The starting design is an antibody Fv set against YqfC from Bacillota, possibly just one domain of that protein.

Target: MPSLKNLIGAVVDLPRDLVLNLPRITLVGDLQLVIENHRGIEDFDGSYVRIALERGTLVINGDDLTLRSIHADEIVVDGSIKALLFEEDANDR

Starting design: VH: QVQLQQSGAELMKPGASVKISCKATGYISKRNSSEWVKQRPGHGLEWIGEIFFRTGRIHYNEKFKGKATFTADKSSNTAYMQLSSLTSEDSAVYYCARKVFEDGYAKYYWGQGTSVTVSS VL: DIKMTQSPSSMYASLGERVTITCKASQDILNFLNWFQQKPGKSPKTLIYRADNLGDGVPSRFSGSGSGQDYSLTISSLEYEDMGIYYCLQHLIQPATFGSGTKLEIK

Co-folded model of the target and the binder:
Amino acid sequence: MPSLKNLIGAVVDLPRDLVLNLPRITLVGDLQLVIENHRGIEDFDGSYVRIALERGTLVINGDDLTLRSIHADEIVVDGSIKALLFEEDANDR
Amino acid sequence: QVQLQQSGAELMKPGASVKISCKATGYISKRNSSEWVKQRPGHGLEWIGEIFFRTGRIHYNEKFKGKATFTADKSSNTAYMQLSSLTSEDSAVYYCARKVFEDGYAKYYWGQGTSVTVSS
Amino acid sequence: DIKMTQSPSSMYASLGERVTITCKASQDILNFLNWFQQKPGKSPKTLIYRADNLGDGVPSRFSGSGSGQDYSLTISSLEYEDMGIYYCLQHLIQPATFGSGTKLEIK
């Protein structure tokens, strides 16, 4: 099967996050976050993770945060997740 | 192309403080940090820490806490490292590196180095 | 701290030979591994970022590979300009840590 990106030019009902390059974020309670369509890790420590997005940054605040895995298609963050914040690129300058 | 220019060599007396600058020119993505590295002959490269321009967050290697202090000036695109209470063990070449997030990856650009010599 | 064990500490190789330098991390560093080249009296130059991505302006004879704890830098056909000291750096877990370096000389 061709990748979902190779189907963008077709008139099909594709997931919005794949067509618009939006992040797909899945929480397993407050213990794990999985993010797809990410643009990498900017910064992190045990209480703070910043994940680059196509537009802006996802900020994760919590305790005992660790990176379980990082792949081209997903990042997995474990720990006690307290807050998620989307920051705009315009505020980064 | 990002280019980094560090301040010039410093000859210092024991007990003094020195402040090293690192100015970046050229286009830099807003997602960047300035990292600092110490190199002495026979000791390889040691990471001192980093400062993020956007957030102001700072990470120090525990070995250098109390020795090094980072600041940054967004308007001039310049990072600073101050070394305090200088001793002969602080004599080294200090590099700044700009870690720039481009195309989904962290890329490193290096300054030319600043030699600090602490007289005995 | 993550210990980076770099091998060999020094080596001699002939022009045109394939050269491989390795780094082993004391734990999984999730490909947060850079390779740098440093010539005498010069600042480091980035060769490889994120384990296997070629740096801007770096000759294609350089390549990186590996995952988890085990990483390699390869020069497919050694040239005189490749002499110098090569370092790996993990930057996943603070403090970021360098390997001890590999001095590469032409025989």

All structures and binding effects here are computed, not measured, and may be mistaken. Numbering is sequential along each chain. Binder residues carry VH or VL; unlabelled residues are the target's.

VH arginines face the acidic Glu42, Asp43, Asp45 and Asp89, while VL Leu30 and VL Phe32 rest against a hydrophobic patch around Ile70. Each variant is built on the best design so far, called the reference.

## Variant 1

What follows from VH Phe52Leu + Thr55Tyr + Gly104Ser? The old residues respectively touch Asp43, touch Arg50, and graze Arg39 and Gly40.

Prediction: The variant scores far below the reference. It finds no reliable placement, so contacts cannot explain the loss.

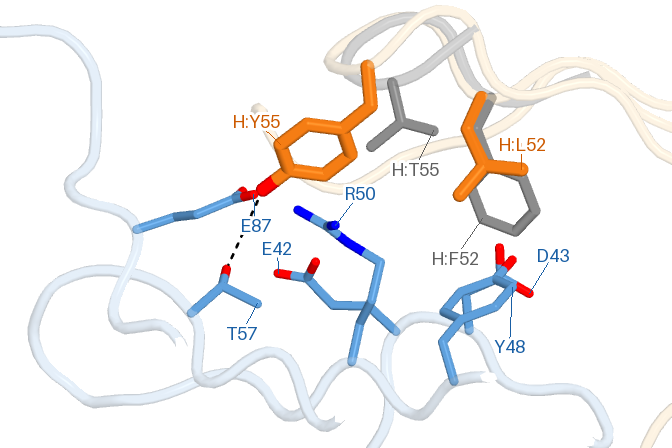
VH Thr55Tyr and Phe52Leu near Asp43 and Arg50, with old side chains gray, new ones orange and target residues blue. Only one of the repeated predictions is pictured each time, with dashes for its possible hydrogen bonds; only those that persist from model to model count as bonds in the text.

## Variant 2

VH Phe52 lies against Asp43, and VL Leu30 against Leu67 and Ile70. VH Arg54 pairs with Glu42 and hydrogen-bonds to Thr57, close to the like-charged Arg50. How does VH Phe52Asn + Arg54Tyr + VL Leu30Asn fare?

Prediction: It ranks lower, with an uncertain binding position. Losing both a charge pair and hydrophobic cover may contribute.

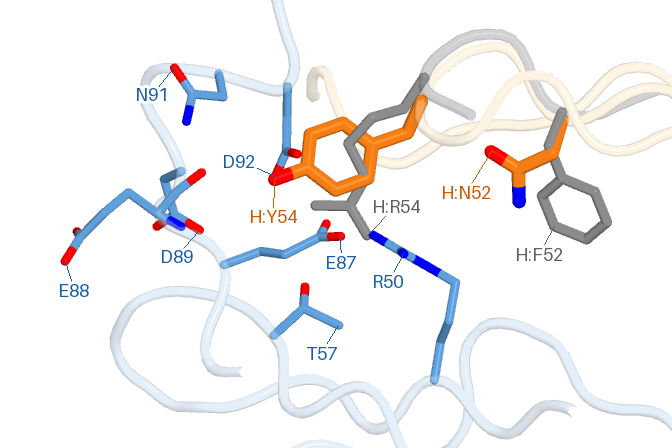
VH Arg54Tyr and Phe52Asn, overlaid on the earlier pose, near Arg50, Thr57 and Asp89.

## Variant 3

VH Phe101 covers Arg39, Gly40 and Ala52. What does VH Phe52Tyr + Arg54Asn + Phe101Ser do, changing it along with the contacts to Asp43 and Glu42?

Prediction: The effect is strongly negative, and no dependable pose emerges. Shrinking two large interface side chains is a possible cause.

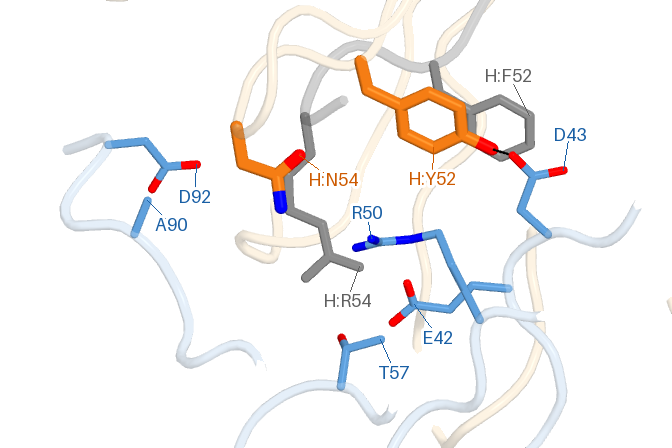
VH Arg54Asn and Phe52Tyr near Glu42, Asp43 and Thr57.

## Variant 4

VH Arg57 forms salt bridges with Asp43 and Asp45 and leans on Tyr48; VL Arg50 only brushes Ile70. What about VH Arg57Thr + VL Arg50Gln?

Prediction: Binding is expected to be much weaker, and the placement is unresolved. Removing two positive charges may suit this acidic site poorly.

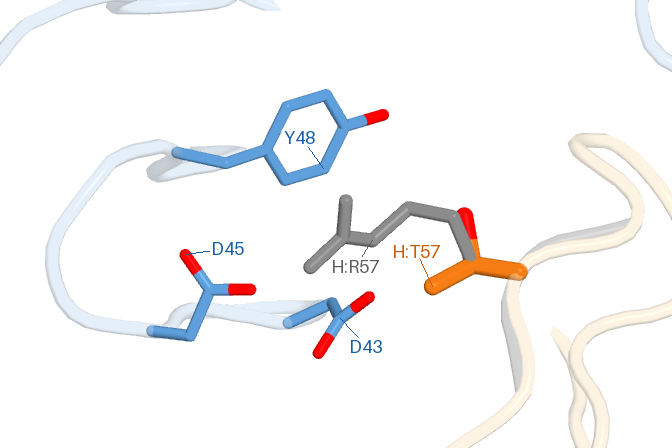
VH Arg57Thr, overlaid on the earlier pose, near Asp43, Asp45 and Tyr48.

## Variant 5

How does VH Arg54Phe + Gly104Leu compare, replacing a partner of Glu42 and Thr57 and a glycine that skims Arg39 and Gly40?

Prediction: It ranks about level. VH Phe54 makes no lasting contact and VH Arg31 loses its salt bridges, but VH Leu104 reaches His71 and Ala72. The new packing may offset the losses.

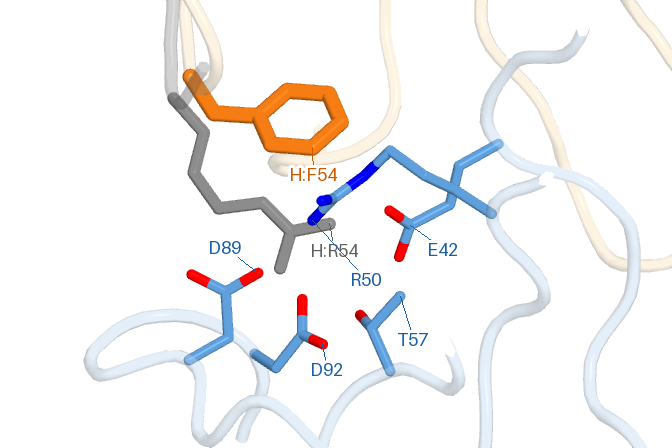
VH Arg54Phe near Glu42, Arg50 and Thr57.

## Variant 6

VH Lys30 touches Asp92. VH Arg31 pairs with Glu42 and Asp89, rests on Ala52 and hydrogen-bonds to Gly56 and Thr57. VH Arg54 also engages Glu42. Where does VH Lys30Glu + Arg31Tyr + Arg54His land?

Prediction: It scores far lower, without a convincing pose. Giving up three positive charges and adding a negative one probably disfavors these acidic neighbors.

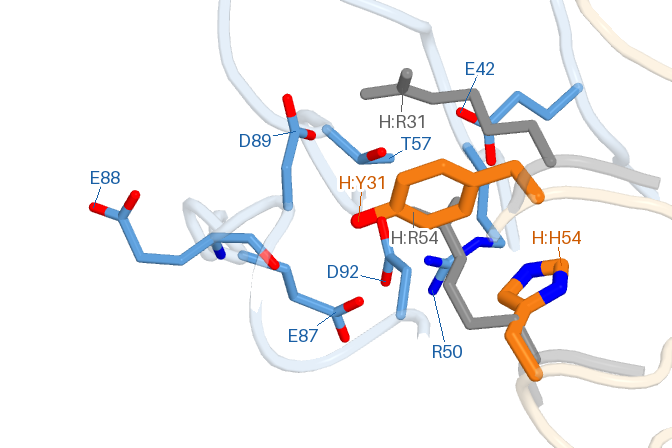
VH Arg31Tyr and Arg54His, overlaid on the earlier pose, near Glu42, Thr57 and Asp89.

## Variant 7

VH Phe101 covers Arg39, Gly40 and Ala52, VH Gly104 skims the first two, and VL Gln94 hardly reaches Asp43 and Phe44. What comes of VH Phe101Met + Gly104Tyr + VL Gln94Lys?

Prediction: The modelled interface improves greatly, making this the reference. VH Met101 lies along Gly40, Ile41 and Glu42, and VH Tyr104 meets His38 and Ala72. VL Lys94 pairs with Asp43 and hydrogen-bonds to the Phe44 backbone, while VH Arg57 loses its salt bridges. Filling two underused positions plausibly helps, though no mutation is isolated.

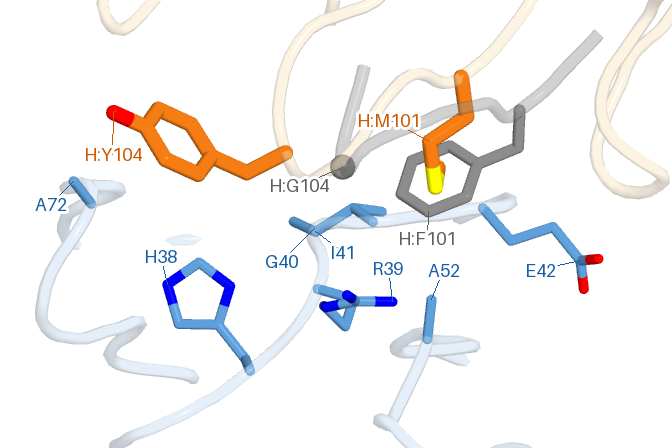
VH Phe101Met and Gly104Tyr near His38, Gly40, Glu42 and Ala72.

## Variant 8

VH Arg31 engages Glu42, Ala52, Gly56 and Thr57, whereas VH Tyr105 has no regular partner. What is the effect of VH Arg31Trp + Tyr105His?

Prediction: The variant scores above the reference and replaces it. The binder shifts, with VH Trp31 against Arg39, Ala52, Leu53 and Glu54, hydrogen-bonded to the Leu53 backbone. VH Arg54 gains contacts with Gly56 and Asp89; VH His105 stays uninvolved. The broad indole probably suits this loop.

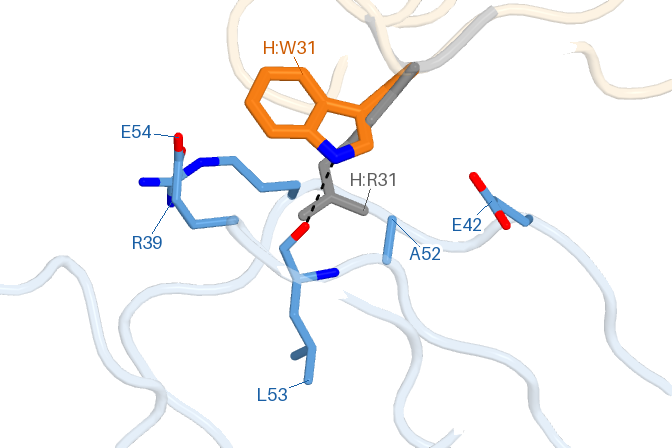
VH Arg31Trp near Arg39, Leu53 and Glu54, with the old binder overlaid on the new pose.

## Variant 9

VH Phe52 now rests on Glu42, and VL Ala96 makes no sustained contact. How does VH Phe52Tyr + VL Ala96Ser rank?

Prediction: It ranks lower. VH Tyr52 adds a hydrogen bond to the Glu42 backbone, and VL Ser96 remains out of contact. Packing of VH Met101 on Gly40 and VL Ile93 on Phe44 disappears, perhaps outweighing that bond.

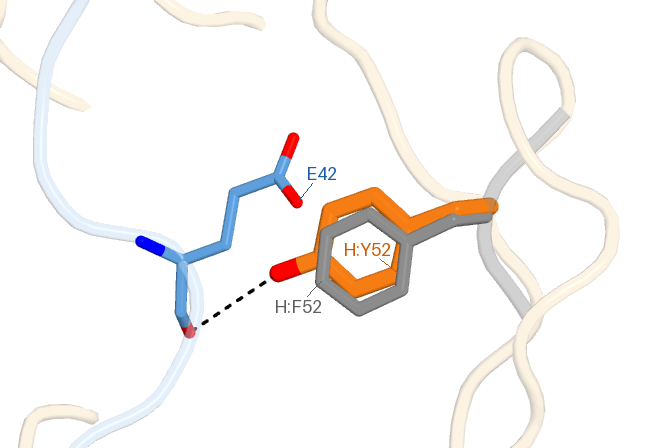
VH Phe52Tyr beside Glu42.

## Variant 10

VH Arg54 now bridges Glu42 and Asp89 and hydrogen-bonds to Gly56, Thr57 and Ala90. VH Tyr104 covers His38, Ile70, His71 and Ala72; VL Phe32 covers Ile41 and Ile70. What happens with VH Arg54Lys + Tyr104Arg + VL Phe32Leu?

Prediction: The interface deteriorates sharply as the pose moves. VH Lys54 sits near Arg50 without salt bridges, VH Arg104 bonds to the His38 backbone but crowds Arg39, and VL Leu32 loses contact. Repulsion and lost aromatic packing are likely causes.

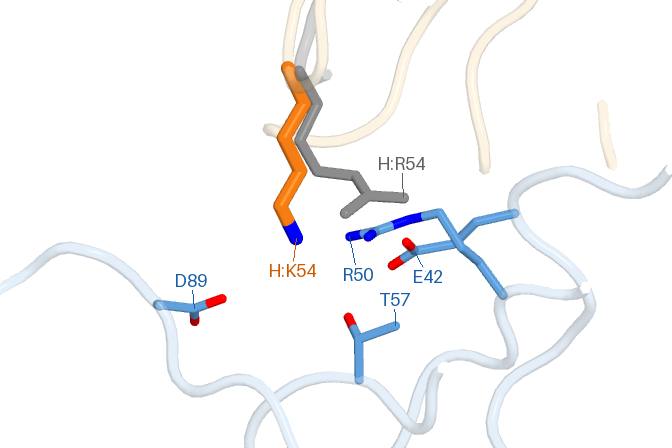
VH Arg54Lys near Glu42, Arg50 and Asp89, with the old binder overlaid on the new pose.

## Variant 11

VH Trp31 lies against Arg39 and the Ala52–Glu54 stretch, while VL Lys94 engages Asp43 and the Glu42 backbone. How does VH Trp31Arg + VL Lys94Tyr do?

Prediction: It is predicted to bind much more weakly. The binder shifts and VH Arg31 regains its original contacts, while VL Tyr94 offers Asp43 only a hydrogen bond. Lost indole packing and the lost charge pair probably both matter.

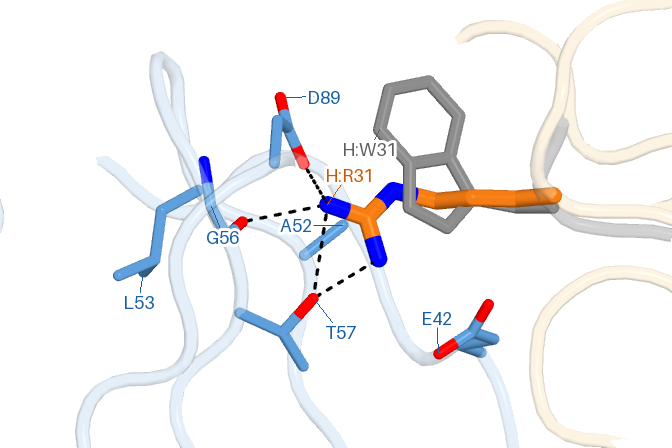
VH Trp31Arg near Glu42, Leu53 and Asp89, with the old binder overlaid on the new pose.

## Variant 12

What about VH Arg54Leu + VL Leu92Gln, which replaces the bridge to Glu42 and Asp89 and a leucine resting on Phe44?

Prediction: The effect is heavily negative, leaving no trustworthy pose. Each replacement seems mismatched: hydrophobic beside acids, polar beside an aromatic ring.

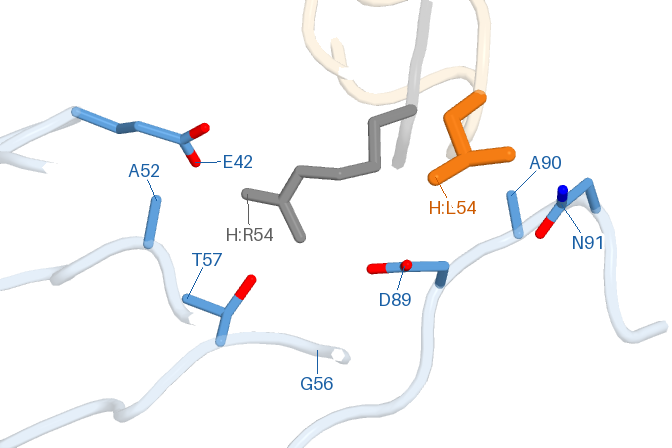
VH Arg54Leu, overlaid on the earlier pose, near Glu42, Thr57 and Asp89.

## Variant 13

VH Arg54 holds its polar network, VH Thr55 grazes Thr57 and Ala90, and VL Ile93 touches Phe44. What results from VH Arg54Val + Thr55Met + VL Ile93Phe?

Prediction: The variant falls far below the reference, its placement unclear. Valine cannot supply the arginine's side-chain bonds, though the other mutations may share responsibility.

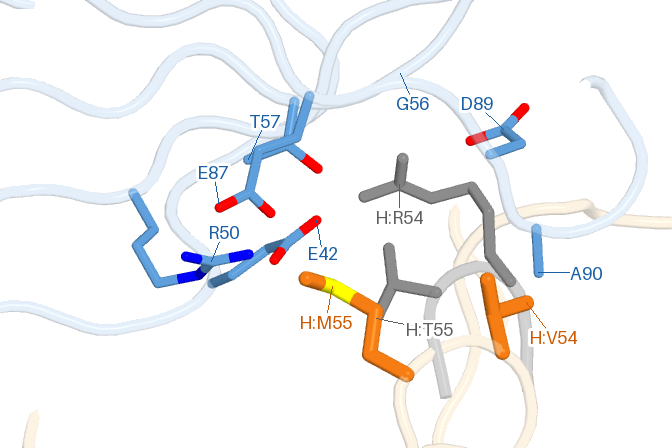
VH Arg54Val and Thr55Met near Glu42, Thr57 and Asp89.

## Variant 14

VH Arg57 lies against Arg50, VH Met101 against Gly40, and VH Tyr104 against His38 and Ile70–Ala72. How does VH Arg57Tyr + Met101Leu + Tyr104Phe compare?

Prediction: It scores lower. VH Tyr57 hydrogen-bonds to Asp43 and Tyr48, and the other two positions keep their partners. VH Trp31 loses Ala52, but the contacts do not clearly explain the decline.

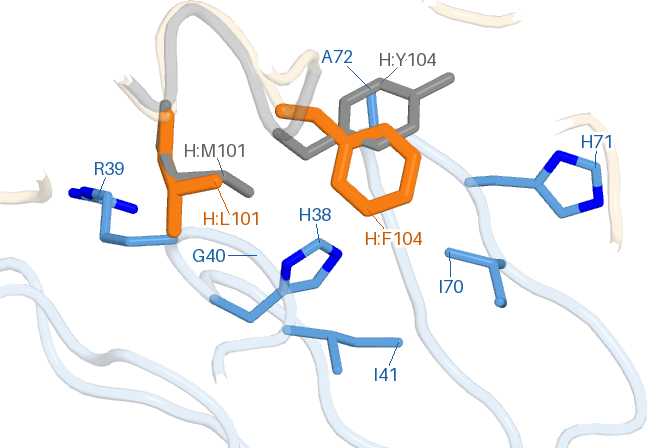
VH Tyr104Phe and Met101Leu near His38, Gly40 and Ile70.

## Variant 15

VH Phe52 rests on Glu42; neither VL His91 nor VL Ala96 consistently touches the target. What does VH Phe52Tyr + VL His91Asn + Ala96Ser yield?

Prediction: It ranks higher and becomes the reference. VH Tyr52 hydrogen-bonds to the Glu42 backbone and VH Tyr104 to the Ala72 backbone, although VL Lys94 loses its salt bridge. Only VL His91Asn distinguishes this from variant 9, so it makes the difference in this setting. Lacking target contact, it presumably acts indirectly, perhaps by adjusting neighboring loops.

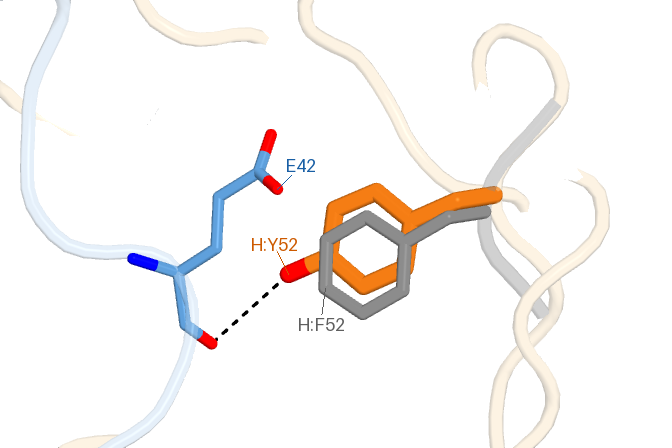
VH Phe52Tyr beside Glu42.

## What the predictions favor

Variant 15 is the best overall, carrying the mutations of variants 7 and 8 as well as its own. It ranks far above the start, with a confidently modelled interface.

Final design: VH: QVQLQQSGAELMKPGASVKISCKATGYISKWNSSEWVKQRPGHGLEWIGEIYFRTGRIHYNEKFKGKATFTADKSSNTAYMQLSSLTSEDSAVYYCARKVMEDYHAKYYWGQGTSVTVSS VL: DIKMTQSPSSMYASLGERVTITCKASQDILNFLNWFQQKPGKSPKTLIYRADNLGDGVPSRFSGSGSGQDYSLTISSLEYEDMGIYYCLQNLIKPSTFGSGTKLEIK

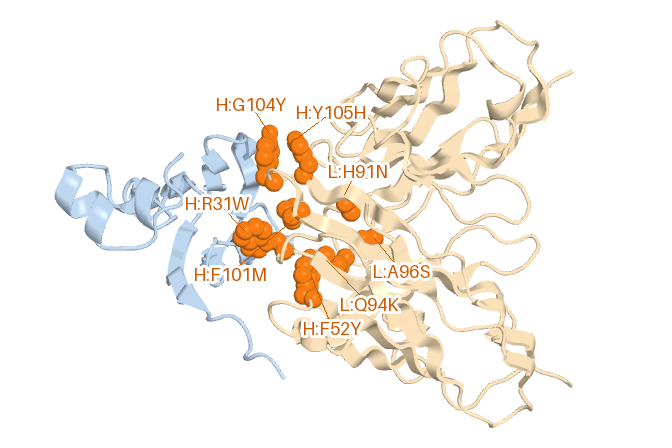
The final complex, with the target pale blue, the binder pale orange and changed side chains as orange spheres.

The predictions favor positive and hydrogen-bonding side chains toward the target's acidic residues. VH Arg54 bridges Glu42 and Asp89, VH Arg57 pairs with Asp43, and VH Lys30 with Glu54. VH Tyr52 and VL Lys94 bond to the Glu42 backbone.

Around this polar center, they favor broad packing: tryptophan at VH 31 against Arg39, Leu53 and Glu54, tyrosine at VH 104 against His38 and Ile70–Ala72, and methionine at VH 101 over Gly40. Hydrophobic residues at VL 30 and 32 cover Ile70, and those at VL 92 and 93 cover Phe44.

These preferences come from combined mutations, so individual contributions remain uncertain. The predictions argue against stripping positive charge opposite the acids, placing arginine at VH 104 beside Arg39, and shrinking or polarizing the hydrophobic contacts. Replacing VH Arg54 never accompanies a gain, and even lysine there fails to reproduce its modelled network.